# Nanobody substitutions against a glyoxalase-like protein

The target is a glyoxalase-like domain-containing protein from Pseudomonadota.

Target sequence: MSHLPTPGAVIYAKDLSKLSCFYEQVLLPAATHANDDYTILELPHFHLVIHAIPAQIARTFEISVPPQLRSDTAIKLMLPVASISKARGVAASLGGKVDAENYEWEFQHCRICDGYDPEGNVIQLREHLSR

Starting nanobody, numbered sequentially along the chain: QVQLAESGGGLVQAGGSLRLSCAASGRTGSPAEMGWFRQAPGKERDFVAGIFLPLGISYYADSVKGRFTITRDNYKNTLYLQMDSLKPEDTAVYYCKGIIYDYGGNSKDEVWGQGTLVTVSS

Here is the predicted structure of the unmutated complex.
């Protein structure tokens, strides 16, 4: 049994409510904890924190629809989902995207697909395959 | 156990400049936000300038935009406020503030310094 703290990441959000809703609906976390400053999503062995950018900063810029991708960022989160297919529909309805089925691949018993959230953060989704 | 200590206040004539410093000591968390506030005699404490450290973005009250500059020296763990083109209405006690978020708890911790007096004479 491990006694190490649960690993995690923090995403800084212009729109806390919108970005939190995206990750809650796409990832279906076991639990969420929220206040005016942040939302914590409890995933299997991982905590994802969505932290609001202070309003004085957030109101100085706008995010386009669709968002400009932060694809030159040196970090990409790999996040678990029960179904990439269902996540694709949900992500599209919430201003993000999961790439089309022909861009999926398989590795180490997972189906894998890239996408982005409504603020342009690039992510990868992983679905465990039965058998 | 985090302590913030301001310095650099004093008496200056209108149009002059001062640079305030805020040094952190003791067991220090990693603040996500730091800033400067001021309190003139008989008034409430007002926001002056802030910095959101994860993004390195500074922001200012309208009354000081273009005259004041907030910066942070990460190597010295020190926050600065450069105040130029000072006016008598800038006279106040200036306070440094830090905000530390505990993602495992219910709240944020706000830490304030003791203040440093700036007096701007006409």
């Amino acid at each position: 049994m491990s006694h190490l703290p649960t690993p995690g990441a923090v995403i800084y959000a212009k729109d806390l409510s919108k970005l939190s809703c995206f990750y809650e609906q796409v990832l279906l976390p076991a639990a969420t904890h929220a206040n005016d400053d942040y939302t914590i999503l409890e995933l299997p062995h991982f905590h994802l924190v969505i932290h609001a950018i202070p309003a004085q900063i957030a109101r100085t810029f706008e995010i386009s629809v669709p968002p400009q991708l932060r694809s030159d960022t040196a970090i990409k989160l790999m996040l678990p989902v029960a179904s990439i297919s269902k996540a694709r529909g949900v992500a599209a309805s919430l201003g993000g995207k999961v790439d089309a089925e022909n861009y999926e691949w398989e590795f180490q018993h997972c189906r894998i697909c890239d996408g982005y959230d409504p603020e342009g953060n690039v992510i990868q989704l992983r679905e465990h395959l039965s058998r | 156990q985090v302590q913030l200590a301001e310095s650099g206040g004093g008496l200056v004539q209108a149009g002059g400049s001062l640079r305030l410093s805020c040094a952190a000591s003791g067991r220090t968390g990693s603040p996500a936000e730091m800033g400067w506030f001021r309190q003139a005699p008989g008034k409430e404490r007002d926001f002056v300038a802030g910095i959101f450290l994860p993004l390195g973005i500074s922001y200012y009250a309208d009354s000081v935009k273009g005259r004041f500059t907030i910066t942070r020296d990460n190597y010295k763990n020190t926050l600065y406020l450069q105040m130029d083109s000072l006016k008598p209405e800038d006279t106040a006690v200036y306070y440094c503030k830090g905000i530390i978020y505990d993602y495992g708890g219910n709240s944020k911790d706000e830490v304030w310094g003791q203040g440093t007096l700036v007096t701007v004479s006409s």

All structures and outcomes here are computed rather than measured, and real binding may differ.

## 1. Pro54→Ala/Ser107→Asp

Pro54→Ala/Ser107→Asp is expected to hurt badly, leaving no reliable binding mode. In the baseline, initially the starting nanobody, Pro54 of CDR2 rests against target Tyr12, while Ser107 of CDR3 has no stable partner. Alanine may loosen the loop, or aspartate may be repelled by the target's acidic residues.

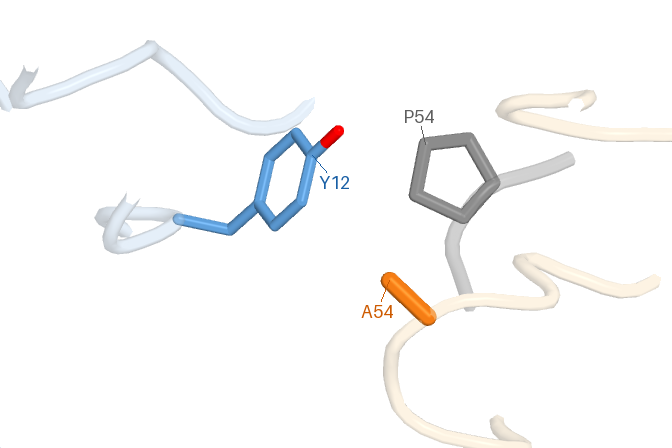
Pro54→Ala beside target Tyr12, with the old side chain gray, the new one orange and target residues blue. Dashes in these pictures mark polar contacts in a single prediction; the description keeps to bonds found in a majority of the models.

## 2. Pro54→Leu/Tyr101→Gln/Asp102→Gln

A large loss is predicted for Pro54→Leu/Tyr101→Gln/Asp102→Gln, and the model cannot place the nanobody with confidence. In CDR3, Tyr101 lies against target Asp37, Tyr38 and His51, and Asp102 makes a backbone hydrogen bond with target Tyr38. Glutamine lacks tyrosine's flat ring, although any of the substitutions could be responsible.

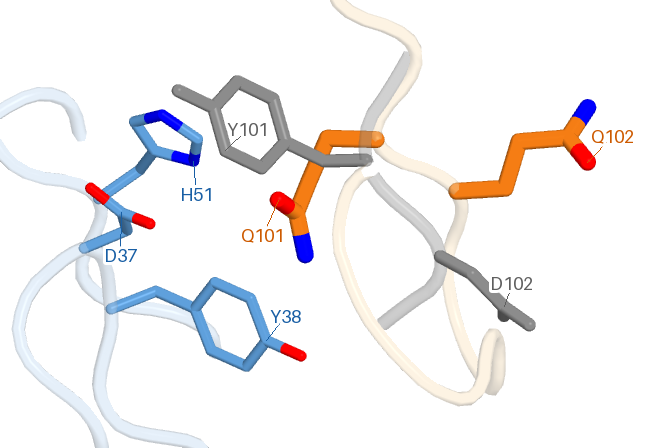
Tyr101→Gln/Asp102→Gln overlaid on the baseline pose, near target Asp37, Tyr38 and His51.

## 3. Ile57→Arg/Asn106→Tyr

Ile57→Arg/Asn106→Tyr is expected to help and becomes the baseline. In CDR2, arginine preserves the contact with the target's own Ile57 and adds a hydrogen bond to Thr60 on the same helix. In CDR3, Asn106 only grazed target Asn35, whereas tyrosine lies against target His33 and Ile40 and hydrogen-bonds to His33 and Glu42. Both longer side chains reach new surface, so either may contribute.

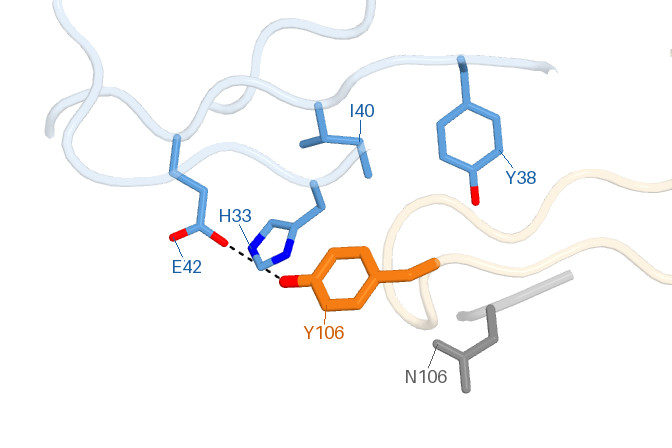
Asn106→Tyr with target His33, Tyr38, Ile40 and Glu42.

## 4. Arg57→Asn/Tyr101→Thr

With Arg57→Asn/Tyr101→Thr, the prediction is far poorer and no dependable pose emerges. Asparagine may be too short to reach target Ile57 and Thr60 as arginine does, and threonine offers little to replace the ring against target Asp37, Tyr38 and His51.

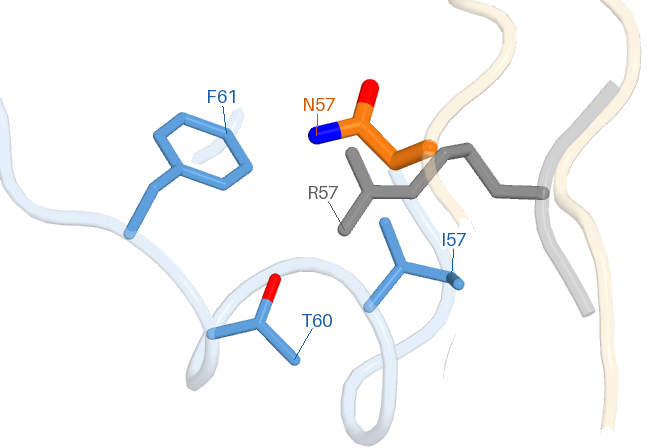
Arg57→Asn near target Ile57, Thr60 and Phe61.

## 5. Arg57→Gly/Tyr103→Met

Arg57→Gly/Tyr103→Met is expected to hurt severely, and the complex becomes uncertain. Glycine removes the side chain touching the target helix. Tyr103 of CDR3 sits among target Val10, Tyr38, Val49 and His51, hydrogen-bonding to the histidine. Methionine is hydrophobic but has neither ring nor hydroxyl, which may account for part of the loss.

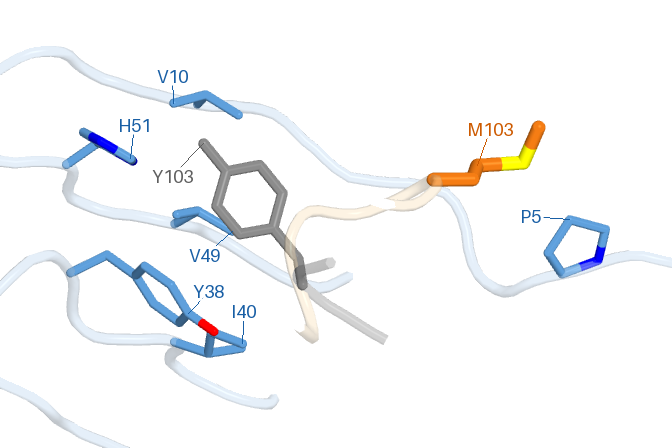
Tyr103→Met overlaid on the baseline pose, among target Pro5, Val10, Tyr38, Ile40, Val49 and His51.

## 6. Pro54→Met/Arg57→Asn/Tyr106→Arg

The model strongly disfavors Pro54→Met/Arg57→Asn/Tyr106→Arg and finds no convincing arrangement. The replaced residues touch separate parts of the target: Tyr12, the helix bearing Ile57, and the patch of His33, Ile40 and Glu42. Disturbing them together may leave too little support.

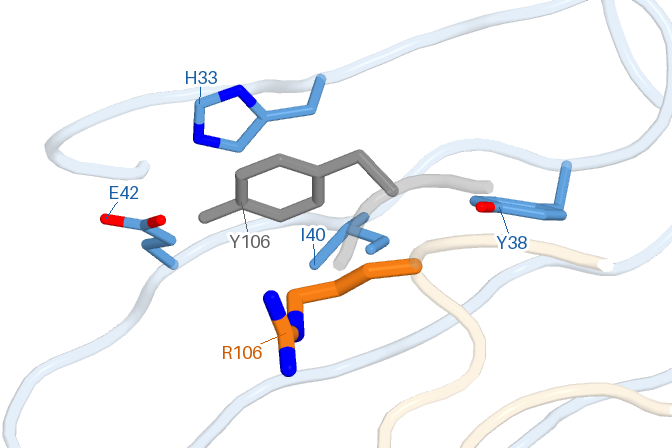
Tyr106→Arg overlaid on the baseline pose, near target His33, Tyr38, Ile40 and Glu42.

## 7. Ala32→Gly/Gly105→Glu/Lys108→Arg

Ala32→Gly/Gly105→Glu/Lys108→Arg is expected to help, and the baseline takes up all three. Binder positions 32 (CDR1) and 105 (CDR3) have no persistent target contact before or after. Arg108 of CDR3 keeps lysine's salt bridge to target Asp37, and its broad guanidinium group may explain the added packing against Asp37 and Asn35.

Nearby, binder Tyr101 gains a hydrogen bond to target Asp37, Asp102 recovers its backbone bond with Tyr38, and Tyr103 reaches Ile40, while binder Phe52 loses touch with target Ile53. This suggests a better-seated CDR3, though no substitution is isolated.

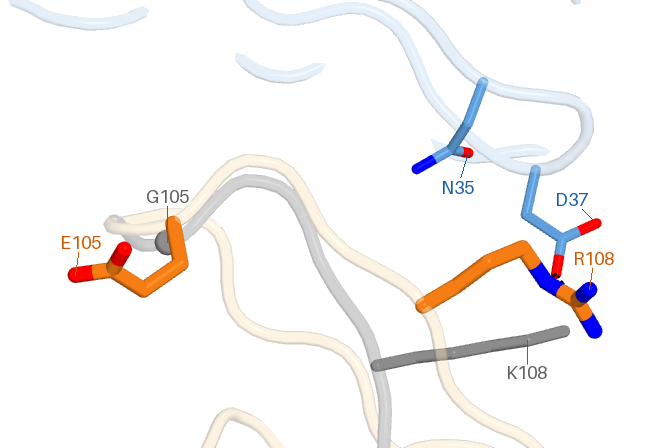
Lys108→Arg and Gly105→Glu with target Asn35 and Asp37.

## 8. Phe52→Leu/Tyr106→Thr

Phe52→Leu/Tyr106→Thr should hurt considerably, with no trustworthy pose remaining. Phe52 of CDR2 spans target Tyr12, His51, Pro54 and Ile57, while Tyr106 covers target His33 and Ile40 and hydrogen-bonds to Glu42. The smaller replacements probably cannot fill the space these rings occupy.

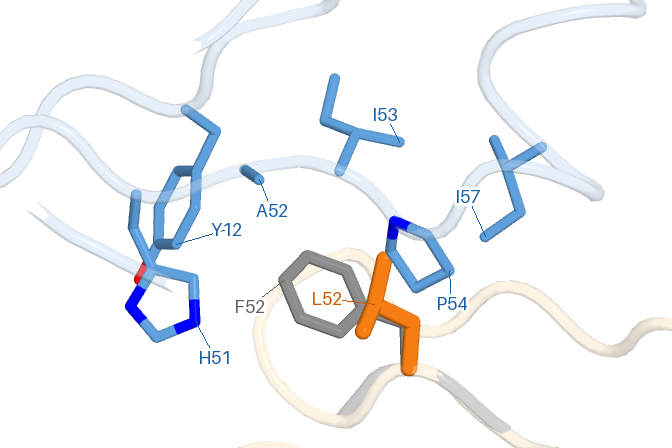
Phe52→Leu overlaid on the baseline pose, near target Tyr12, His51, Ala52, Ile53, Pro54 and Ile57.

## 9. Glu33→Val/Ser107→Leu

An improvement is expected from Glu33→Val/Ser107→Leu, which is carried into the baseline. Glu33 of CDR1 touched target Pro54, and valine has no lasting contact. Leu107 retains the backbone hydrogen bond with target Tyr38 that serine had by now formed. These contacts do not explain the gain.

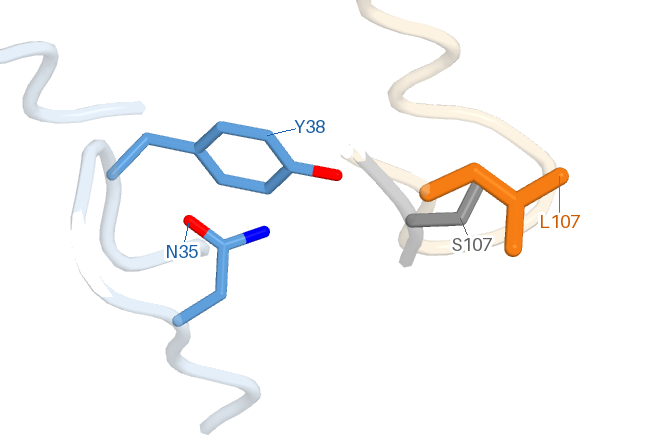
Ser107→Leu near target Asn35 and Tyr38.

## 10. Tyr101→Gln/Arg108→Asn

Tyr101→Gln/Arg108→Asn is expected to hurt greatly, and the nanobody's placement becomes unreliable. Both original residues engage target Asp37, tyrosine through a hydrogen bond and arginine through a salt bridge. Removing the ring and the positive charge together plausibly releases this target loop.

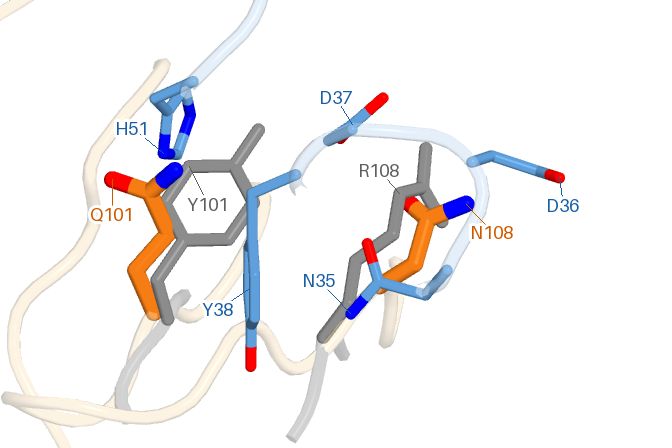
Tyr101→Gln/Arg108→Asn overlaid on the baseline pose, near target Asn35, Asp36, Asp37, Tyr38 and His51.

## 11. Pro54→Ile/Leu107→Ile

The prediction worsens with Pro54→Ile/Leu107→Ile. Binder Ile54 still meets target Tyr12, Ile107 keeps the backbone bond with target Tyr38, and binder Phe52 adds a contact with target Ile57. The contacts give no clear cause, though the loops may lose proline's rigidity or accommodate β-branching poorly.

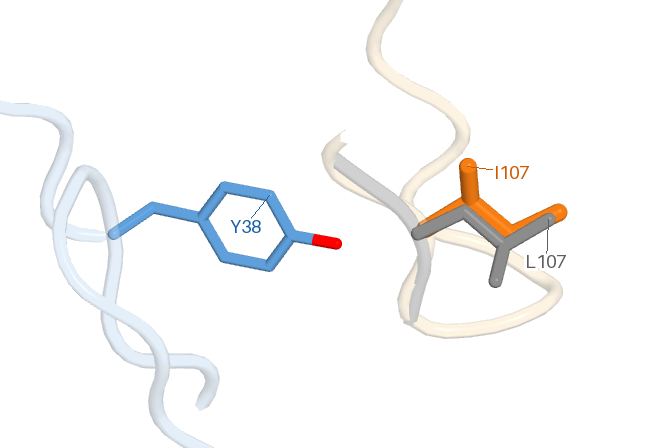
Leu107→Ile beside target Tyr38.

## 12. Tyr101→Met/Leu107→Phe

Tyr101→Met/Leu107→Phe is expected to hurt substantially. Methionine still lies against target Asp37, Tyr38 and His51 but loses the hydrogen bond to Asp37, and Phe107 preserves the backbone bond with Tyr38. Hydrophobic contact alone may be insufficient at binder position 101, although phenylalanine's bulk could also matter.

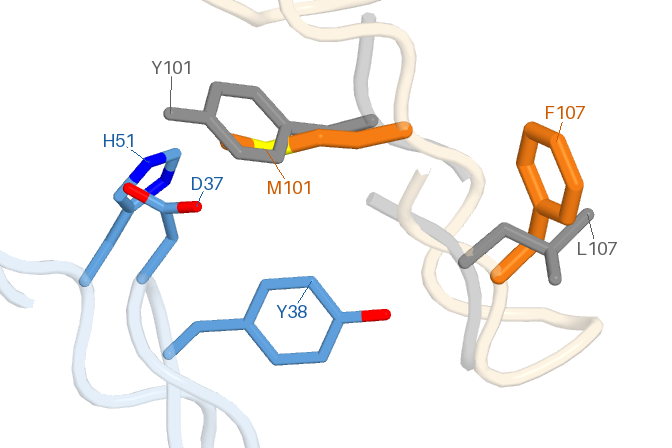
Tyr101→Met/Leu107→Phe with target Asp37, Tyr38 and His51.

## 13. Phe52→Val/Tyr103→Asn

For Phe52→Val/Tyr103→Asn, the model predicts a steep decline and no credible complex. Phe52 covers target Tyr12, His51, Ile53 and Pro54, while Tyr103 fills the largely hydrophobic patch around target Val10, Ile40 and Val49. Valine and asparagine probably leave both surfaces poorly covered.

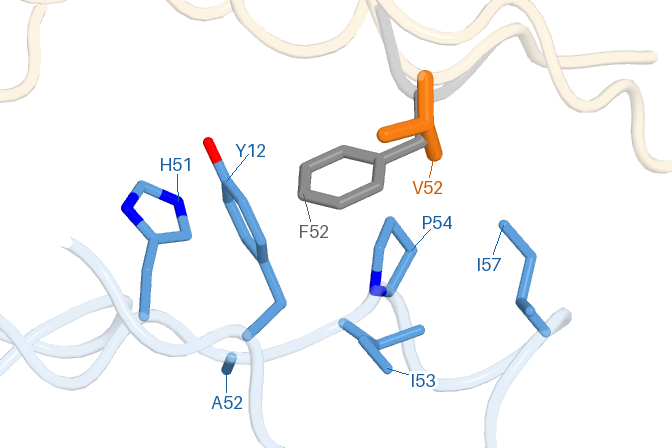
Phe52→Val overlaid on the baseline pose, near target Tyr12, His51, Ala52, Ile53, Pro54 and Ile57.

## 14. Pro54→Met/Tyr106→Arg

Pro54→Met/Tyr106→Arg is expected to hurt. Methionine keeps the contact with target Tyr12 and adds His51, and binder Phe52 reaches target Ile57. Arg106 still engages target His33 and forms a salt bridge with Glu42, but gives up Ile40. The charge pair may not compensate for losing that packing or the proline. Unlike design 6, this design holds a pose, but it differs in both Arg57 and its baseline.

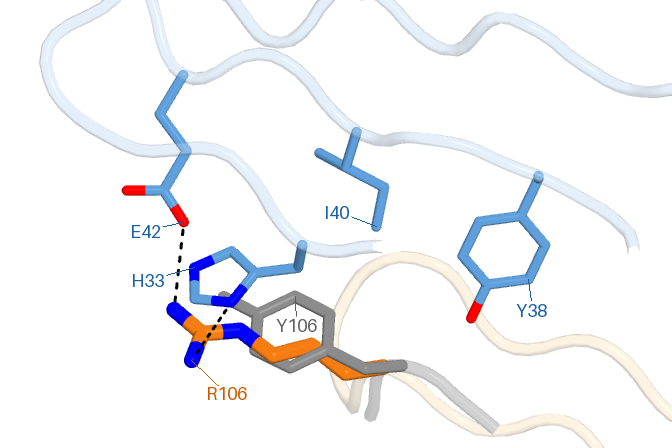
Tyr106→Arg with target His33, Tyr38, Ile40 and Glu42.

## 15. Pro54→Gly/Leu55→Phe/Ile99→Thr

Pro54→Gly/Leu55→Phe/Ile99→Thr is also predicted to hurt. Glycine only brushes target Tyr12, while Phe55 of CDR2 meets target Tyr12 and Ile53 as leucine did. Thr99 of CDR3, like isoleucine, scarcely reaches target Asp37, and binder Phe52 again picks up target Ile57. Weaker packing and greater flexibility at binder position 54 are plausible causes.

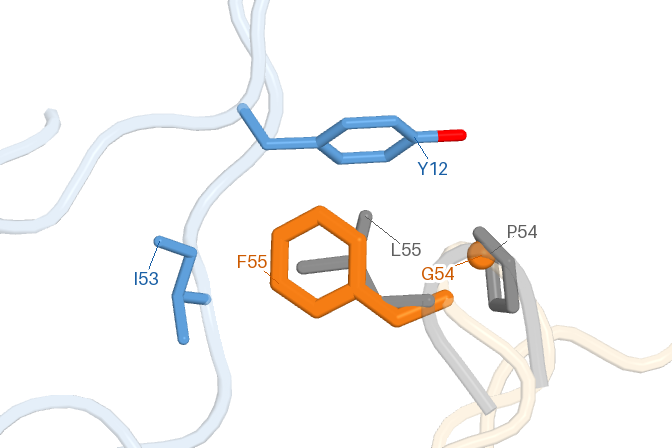
Leu55→Phe and Pro54→Gly with target Tyr12 and Ile53.

## What the predictions favor

The best design is design 9, which accumulates the substitutions of designs 3, 7 and 9. It is expected to be far better than the starting nanobody, although its modelled interface is only moderately certain.

Final sequence: QVQLAESGGGLVQAGGSLRLSCAASGRTGSPGVMGWFRQAPGKERDFVAGIFLPLGRSYYADSVKGRFTITRDNYKNTLYLQMDSLKPEDTAVYYCKGIIYDYGEYLRDEVWGQGTLVTVSS

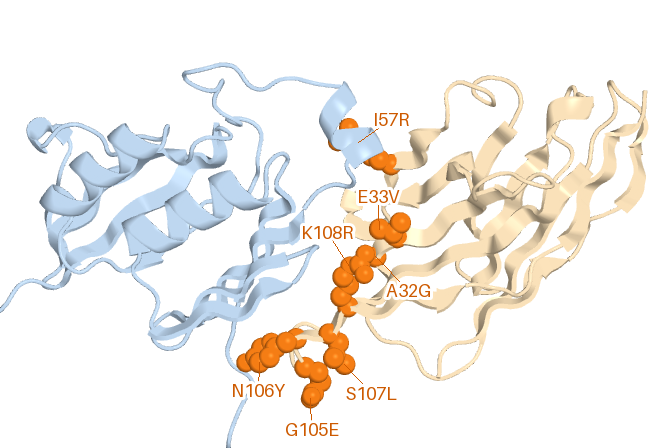
The final complex, with the target pale blue, the nanobody pale orange and side chains that differ from the start as orange spheres.

The predictions favor tyrosines in CDR3, each combining ring packing with hydrogen bonding: Tyr101 at target Asp37 and Tyr38, Tyr103 at His51 and the hydrophobic strand surface, and Tyr106 at His33, Ile40 and Glu42. Arg108 supplies a positive charge for target Asp37, and binder positions 102 and 107 make backbone bonds with target Tyr38.

In CDR2, the favored arrangement places aromatic Phe52, rigid Pro54 and hydrophobic Leu55 around target Tyr12. Binder Arg57 and Tyr59, with framework Phe47, lie against the target helix, although the hydrogen bond to Thr60 does not persist.

The predictions argue against replacing Pro54, exchanging Phe52 or the CDR3 tyrosines for non-aromatic residues, and shortening Arg57 or neutralizing Arg108. Because every design combines substitutions, each preference remains an inference.